# Mutating a minibinder against a MutT/nudix phosphohydrolase

The target is a MutT/nudix family phosphohydrolase from the Parcubacteria group.

Target sequence: MKQRVSAIIIDGDKILLIRRVKPEAEYYTLPGGTVEEGESLESAMIREAKEELSVDVKISKLLFEINSDERIDYYFLIESFTGTLELGGPEKERVTKNNQYHLEWVSKKDFESLDAFYPNPSSAKEKLVAIWK

Starting binder: EEVERLRVRYQYTLTKKDGKYTIKITSIYEDLDDPDEDPDVDDGYYYARKISKNTFRALLPFGDDDPEVYEVKLDDDDNVTVTKLQ

A model of the two together, with the target as the first chain:
Amino acid sequence: MKQRVSAIIIDGDKILLIRRVKPEAEYYTLPGGTVEEGESLESAMIREAKEELSVDVKISKLLFEINSDERIDYYFLIESFTGTLELGGPEKERVTKNNQYHLEWVSKKDFESLDAFYPNPSSAKEKLVAIWK
Amino acid sequence: EEVERLRVRYQYTLTKKDGKYTIKITSIYEDLDDPDEDPDVDDGYYYARKISKNTFRALLPFGDDDPEVYEVKLDDDDNVTVTKLQ
Repeated sequence: MKQRVSAIIIDGDKILLIRRVKPEAEYYTLPGGTVEEGESLESAMIREAKEELSVDVKISKLLFEINSDERIDYYFLIESFTGTLELGGPEKERVTKNNQYHLEWVSKKDFESLDAFYPNPSSAKEKLVAIWK
Repeated sequence: EEVERLRVRYQYTLTKKDGKYTIKITSIYEDLDDPDEDPDVDDGYYYARKISKNTFRALLPFGDDDPEVYEVKLDDDDNVTVTKLQ
């Protein structure tokens, strides 16, 4: 069973997302990635945040999980981070004219109207909007 | 406090509008800790490119980090199957 971790980082009314731009598609994701063999969920979340965002995160709690036939996606609320946010890791290495990644702070209003939010824009999106309250 | 645990399953419908094919993915979310509660249901729409009579390809959001291309097939009863394209 494959496991993924995703970081929910909120500052005021904004959430941190990665906007991904490809020739055929533009969409948004939460920072995160696949849990490695023998790695705890929390260690994976900390490692992925360091790799993708160049920061050390402090986890508040695991908020929810979504189980599918192929994998389990875990969503962690991040309490705080130290360091300067900067795209790193595999995403930074893959940047080209036709394959771009951008770290973006997205307001609650804009997030509620996003059409292209992955993985599964609707259910995770509704859960995330509830957290802002 | 307990973690909210959801299970998702998918239903697929292929439609044609204005000469373009769209796969409708209905996501059905059930609360594993409250099975009597009605599921949350949501629809997503993704363009599909026709490859042959009953076969299409679509960029779908089920990949590990990025959307990936999936094969979408219709059977004789108009049932839609979606499989990861290798």

Every structure and binding outcome here is computed, not measured.

## The paired strand and nearby loops

Problem 1. Binder R5 rests against target E65, while binder L32 and F62 graze target N67 and R71, respectively. Does a design with R5→E, L32→F and F62→Y retain less predicted affinity than the start, our first incumbent?

Solution. Yes, far less, and no reliable pose emerges. The new glutamate may repel target E65, although no mutation is tested alone.

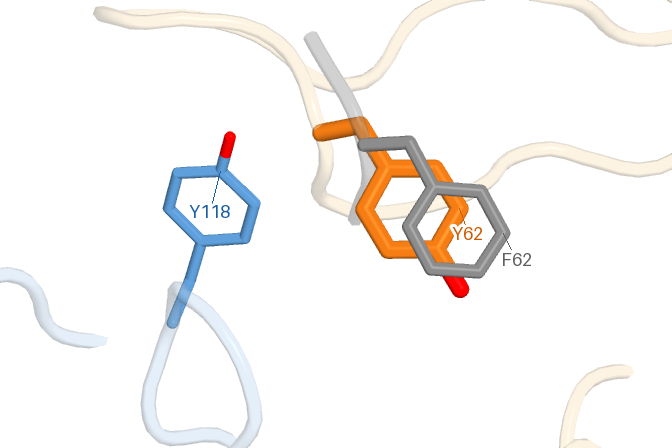
F62→Y near target Y118, overlaid on the incumbent's pose, with the old side chain gray, the new orange and the target blue. The close-ups each come from a single predicted structure, whose polar contacts are dashed; the text goes by what most predictions agree on, which may be fewer bonds.

Problem 2. Binder L6 and V8 pair backbones with a target strand and touch its I66; binder P67 meets target Y27. What happens to binding with L6→N, V8→L and P67→L?

Solution. Predicted binding deteriorates sharply, leaving the pose uncertain. Polar asparagine may be a poor partner for hydrophobic target I66.

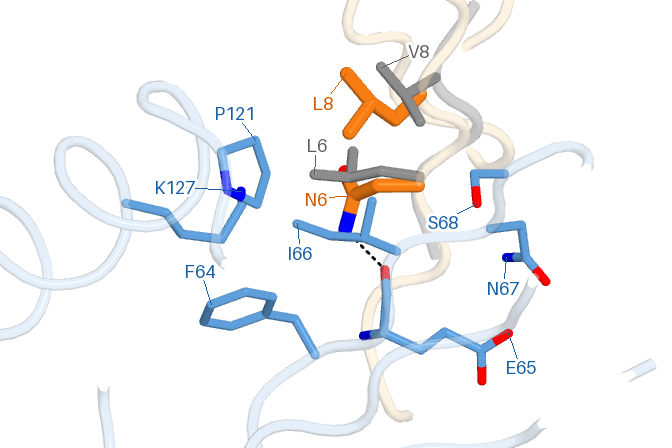
L6→N and V8→L beside target E65, I66, N67 and S68.

Problem 3. Binder V3 contacts target L62 and F64, binder E4 forms a salt bridge with target K127, and binder V8 touches target I66 and S68. Should we expect improvement from V3→I, E4→I and V8→F?

Solution. No, expect a large decline, with no dependable pose. A ring at binder position 8 may crowd the paired strands.

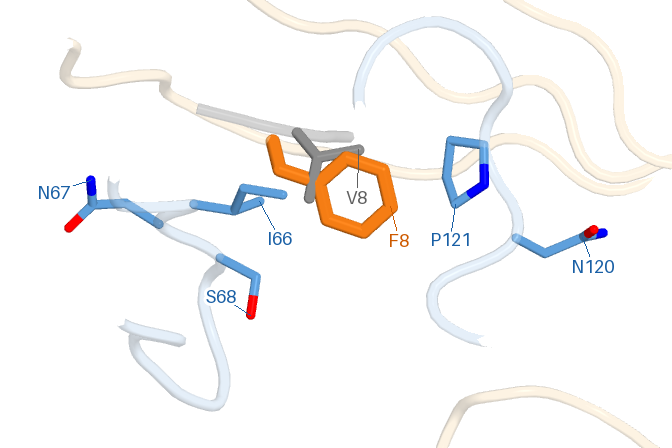
V8→F beside target I66, N67 and S68.

Problem 4. Binder E4 and D64 form salt bridges with target K127 and K2; binder R5 touches target E65. Is predicted affinity lower with E4→Y, R5→M and D64→G?

Solution. Yes, it is lower. Binder Y4 lies against target F64 and K127, and binder M5 still touches target E65. Both salt bridges vanish, as do backbone hydrogen bonds to target R4 and R71; the new packing may not compensate.

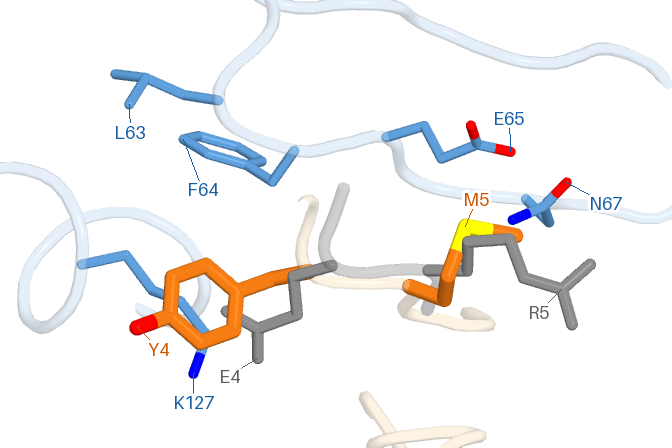
E4→Y and R5→M near target F64, E65 and K127.

Problem 5. Binder E4 pairs with target K127, binder Y29 covers target I66 and N120, and binder F62 brushes target R71. How does binding respond to E4→R, Y29→G and F62→K?

Solution. It is predicted to deteriorate, and the pose is unresolved. Arginine may repel target K127, while glycine removes a ring's packing surface.

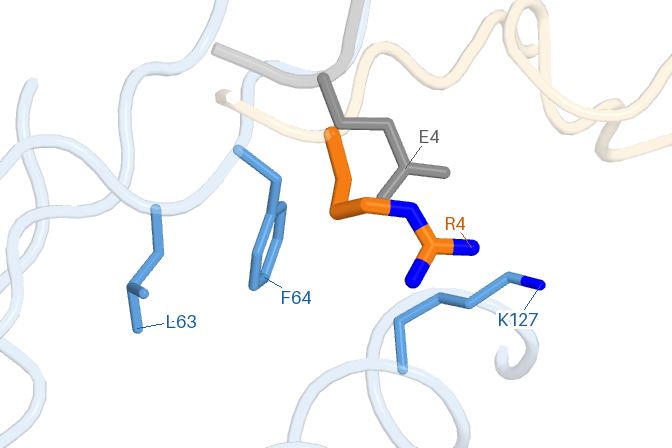
E4→R near target L63, F64 and K127.

Problem 6. Binder E4 and D64 pair with target K127 and K2; binder D66 bridges to target R20, K22 and R94 and hydrogen-bonds to target Y27. Should E4→L, D64→G and D66→E improve the binder?

Solution. Yes, improvement is expected, and this design becomes the incumbent. Binder L4 keeps the strand pairing and meets target F64, binder G64 makes little contact, and binder E66 bridges only to target K22. Design 4 also carries G64 and reaches target F64, so neither feature alone explains the gain.

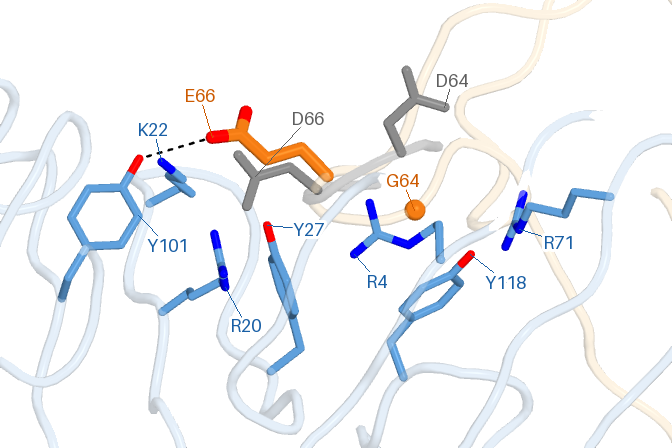
D66→E and D64→G near target R4, R20, K22 and R71.

Problem 7. Binder R5 and Y29 rest on target E65 and I66, and binder Y70 skims target E70. Does the design with R5→Y, Y29→H and Y70→G hold less predicted affinity than the incumbent?

Solution. Yes, much less, and it cannot be placed reliably. Histidine may cover target I66 poorly, or glycine may destabilize a binder strand.

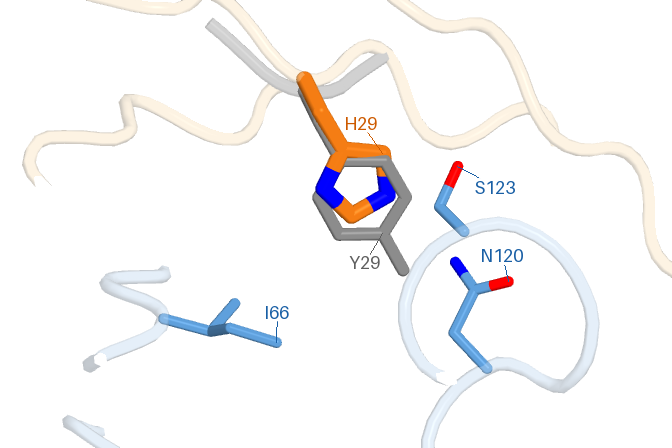
Y29→H, overlaid on the incumbent's pose, near target I66, N120 and S123.

Problem 8. Binder L4 touches target F64, binder R5 meets target E65, and binder L6 contacts target I66 and K127. What happens with L4→F, R5→N and L6→W?

Solution. Modelled binding falls steeply, without a trustworthy pose. Tryptophan may be too bulky to fit beside target I66.

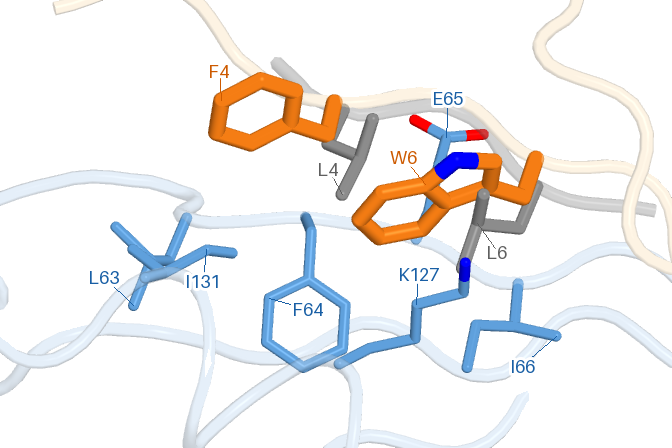
L6→W and L4→F near target F64, I66 and K127.

## Around the target's N120 loop

Problem 9. Binder L6 lies against target I66 and K127; binder L32 and D42 only graze target N67 and N120. Would we expect a gain from L6→I, L32→H and D42→G?

Solution. No, expect a large decline. Binder I6 keeps leucine's contacts, binder H32 and G42 touch little or nothing, and binder E66 adds a salt bridge to target R94. These contacts do not explain the loss.

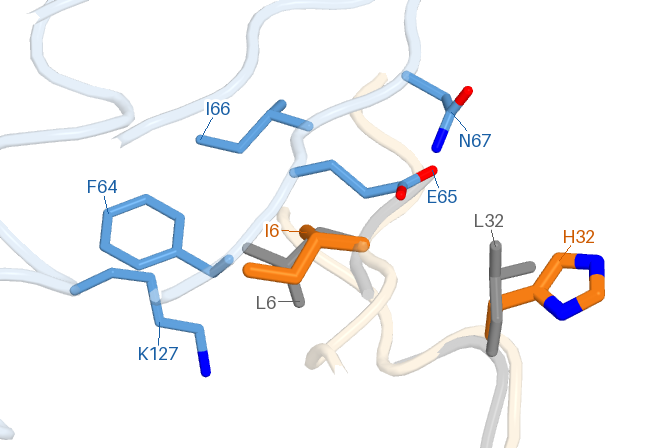
L6→I and L32→H near target I66, N67 and K127.

Problem 10. In the incumbent, D40 forms a salt bridge with target K127, D42 brushes target N120, and P67 rests on target Y27. Does predicted affinity drop with D40→E, D42→N and P67→M?

Solution. No, it rises, and all three mutations are kept. Binder E40 hydrogen-bonds to the side chains and backbones of target S122 and S123; its extra length probably lets it cap the start of that helix. Binder N42 bonds to the backbone of target N120, and binder M67 contacts target Y27 and Y118. Any of these could contribute.

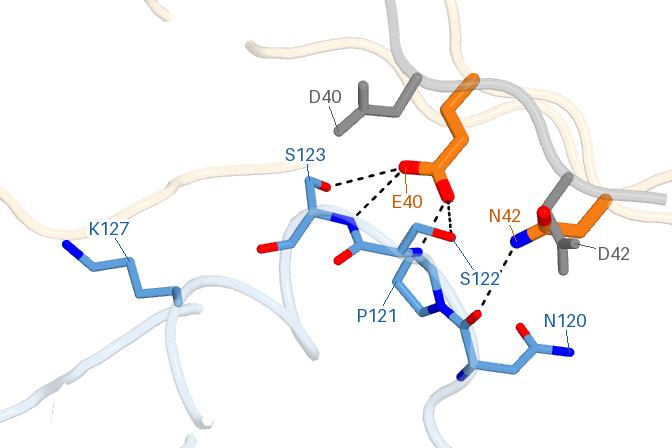
D40→E and D42→N beside target N120, P121, S122 and S123.

Problem 11. Binder Y29 contacts target N120 and P121, binder L32 skims target N67, and binder E40 bonds to target S122 and S123. How does binding fare with Y29→K, L32→Y and E40→D?

Solution. It is predicted to weaken greatly, with no settled pose. The ring's packing and the helix cap are probably lost, though earlier incumbents dock with D40.

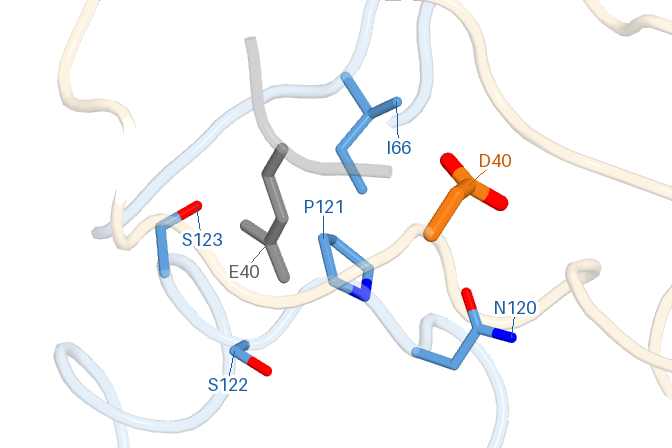
E40→D, overlaid on the incumbent's pose, near target P121, S122 and S123.

## The target's basic patch and the interface edges

Problem 12. Binder K53 has no lasting target contact, binder P61 touches target Y118, and binder D65 bridges to target R4 but sits near acidic target E91. Should we expect K53→E, P61→L and D65→P to help?

Solution. Yes, a gain is expected, making this the incumbent. Binder L61 spans target Y27 and Y118. Binder P65 nestles against target R4 and T29, its backbone bonding to target R20 and Y27. Broader nonpolar contact or relief of charge repulsion may be responsible.

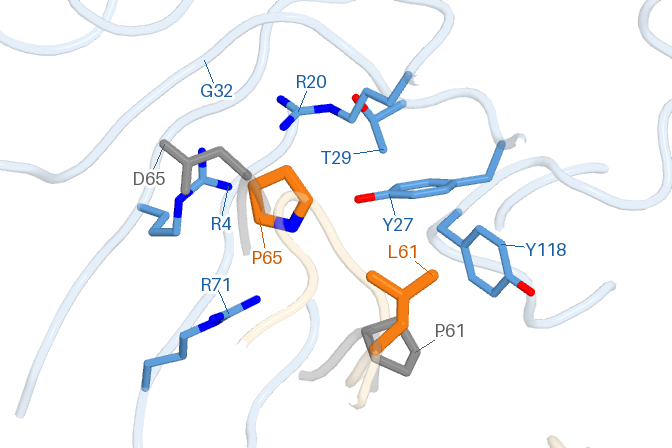
D65→P and P61→L among target R4, R20, Y27, T29 and Y118.

Problem 13. Binder N42 hydrogen-bonds to target N120, binder G63 grazes target Y118 and P119, and the backbone of binder G64 bonds to target R71. Is less affinity predicted with N42→Q, G63→Q and G64→I?

Solution. Yes, less. Binder Q42 and I64 touch the same partners without the hydrogen bonds, and binder Q63 scarcely reaches target R71 and D73. The longer amide at position 42 may spoil the bonding geometry.

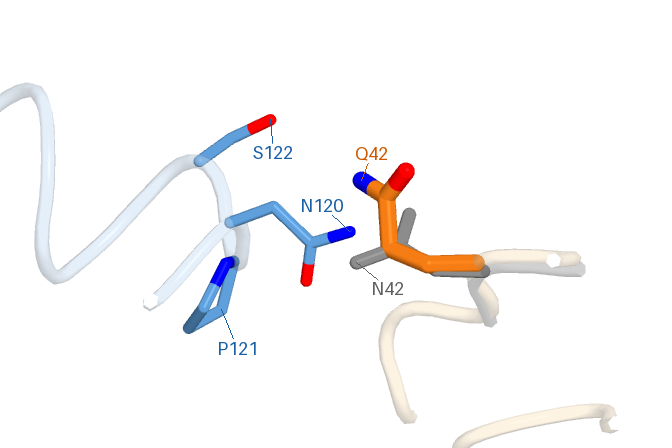
N42→Q beside target N120, P121 and S122.

Problem 14. Binder V8 contacts target I66 and S68, binder F62 skims target R71, and binder E66 engages target R20, K22 and Y101. What follows from V8→T, F62→D and E66→V?

Solution. Computed binding deteriorates severely, and no pose is convincing. One plausible cause is that valine cannot form salt bridges with the basic patch.

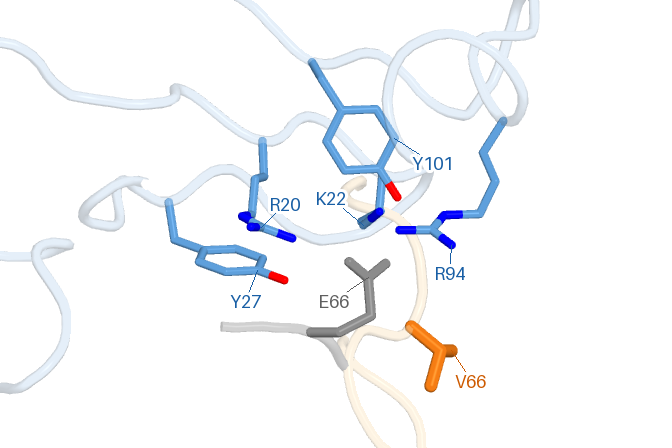
E66→V, overlaid on the incumbent's pose, near target R20, K22, R94 and Y101.

Problem 15. The backbone of binder E2 bonds to target K127, binder R5 touches target E65, and binder L32 brushes target N67. Should E2→R, R5→Q and L32→Q bring improvement?

Solution. No, expect no meaningful change, so the incumbent stays. Binder R2 and Q5 keep the old contacts, while binder Q32 has no stable partner. Backbone bonding and simple packing apparently need neither original charge.

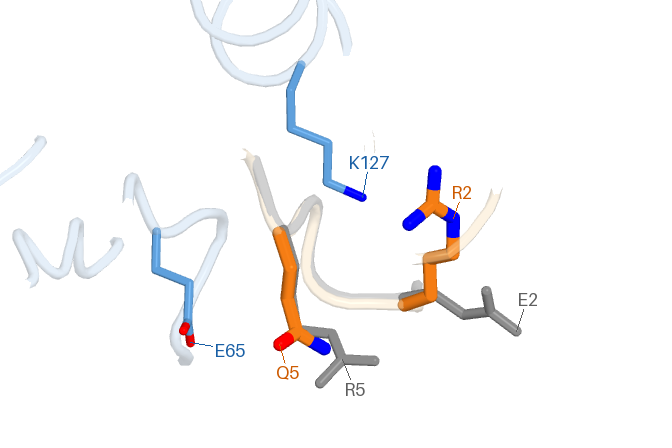
E2→R and R5→Q near target E65 and K127.

Problem 16. Binder L4 contacts target F64, S123 and K127, binder R7 grazes target N67, and binder N42 bonds to target N120. Does a design with L4→F, R7→H and N42→G retain less predicted affinity?

Solution. Yes, it retains less. Binder F4 additionally reaches target A124 and binder H7 settles against target N67, but binder G42 loses target N120. The missing hydrogen bonds may outweigh the added packing.

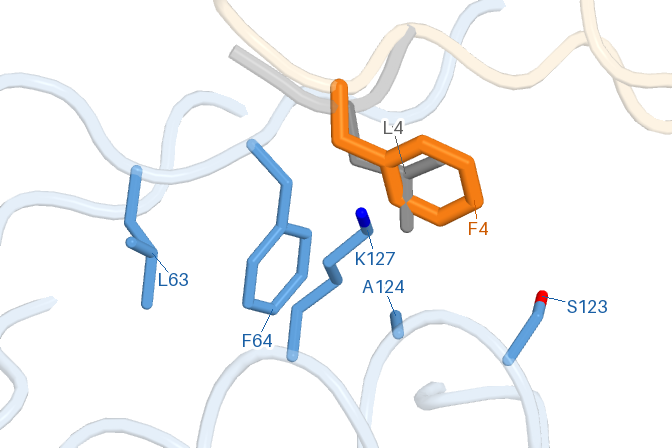
L4→F among target F64, S123, A124 and K127.

Problem 17. Binder R5 meets target E65, binder E66 bridges to target R20 and K22, and binder M67 covers target A25 and Y27. What happens with R5→K, E66→K and M67→Y?

Solution. Predicted binding is far weaker, and the pose is uncertain. Lysine at position 66 is probably repelled by the basic patch.

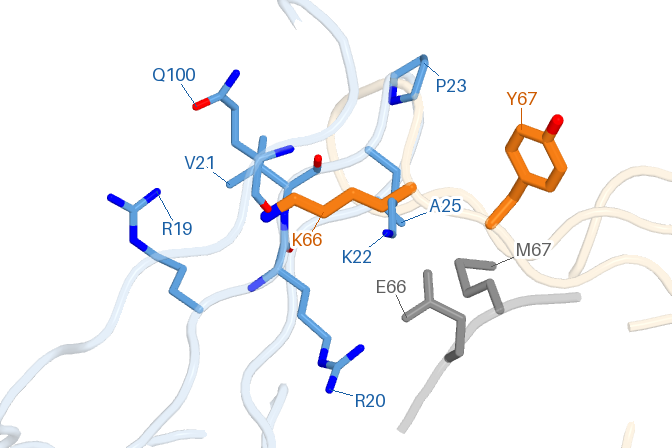
E66→K and M67→Y, overlaid on the incumbent's pose, near target R20, K22 and A25.

Problem 18. Binder E53 lacks a steady partner, binder G63 brushes target Y118 and P119, and binder P65 rests on target R4 and T29. Would E53→K, G63→I and P65→D improve the binder?

Solution. No, expect about the same binding; the incumbent stays. Binder I63 touches target I66 and D73, binder D65 regains its salt bridge to target R4, and binder K53 remains unengaged. Reversing two mutations of design 12 without clear cost hints that binder L61 matters, though G63→I could mask a loss.

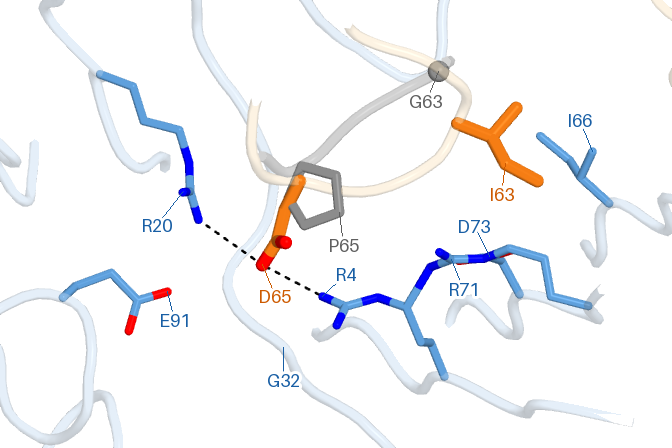
P65→D and G63→I near target R4, R20, I66, D73 and E91.

## The whole interface

The best overall is design 12, which builds on designs 6 and 10 and is predicted to bind far better than the start.

Its sequence: EEVLRLRVRYQYTLTKKDGKYTIKITSIYEDLDDPDEDPEVNDGYYYARKISENTFRALLLFGGPEMEVYEVKLDDDDNVTVTKLQ

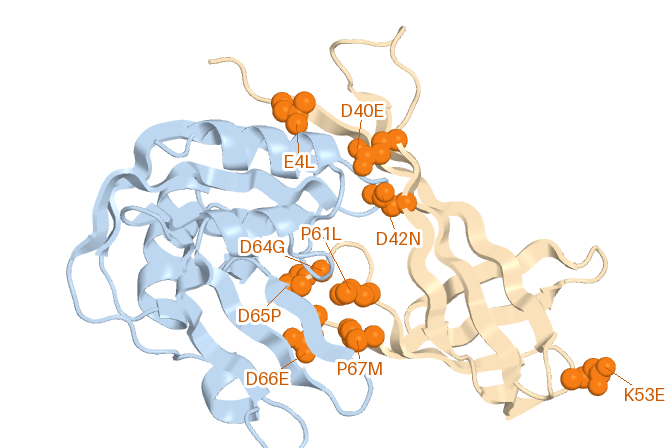
The final complex, with the target pale blue, the binder pale orange and side chains that differ from the start as orange spheres.

The predictions favor a binder strand that pairs with target L63, E65 and N67 and carries moderate-sized hydrophobic side chains: L4, L6 and V8. Beside it, they favor aromatic binder Y29 over target I66 and P121, with binder E40 and N42 supplying hydrogen bonds to target S122 and N120. In the binder's loop, they favor nonpolar L61 and M67 around target Y27, and an acid at position 66 facing target R20 and K22. Binder positions 2, 53 and 65 appear more tolerant.

Designs fare worse in the predictions when they enlarge binder positions 6 or 8 or make them polar, replace Y29 or N42, or remove the acid at 66. Because the mutations always come in groups, each of these preferences remains an inference.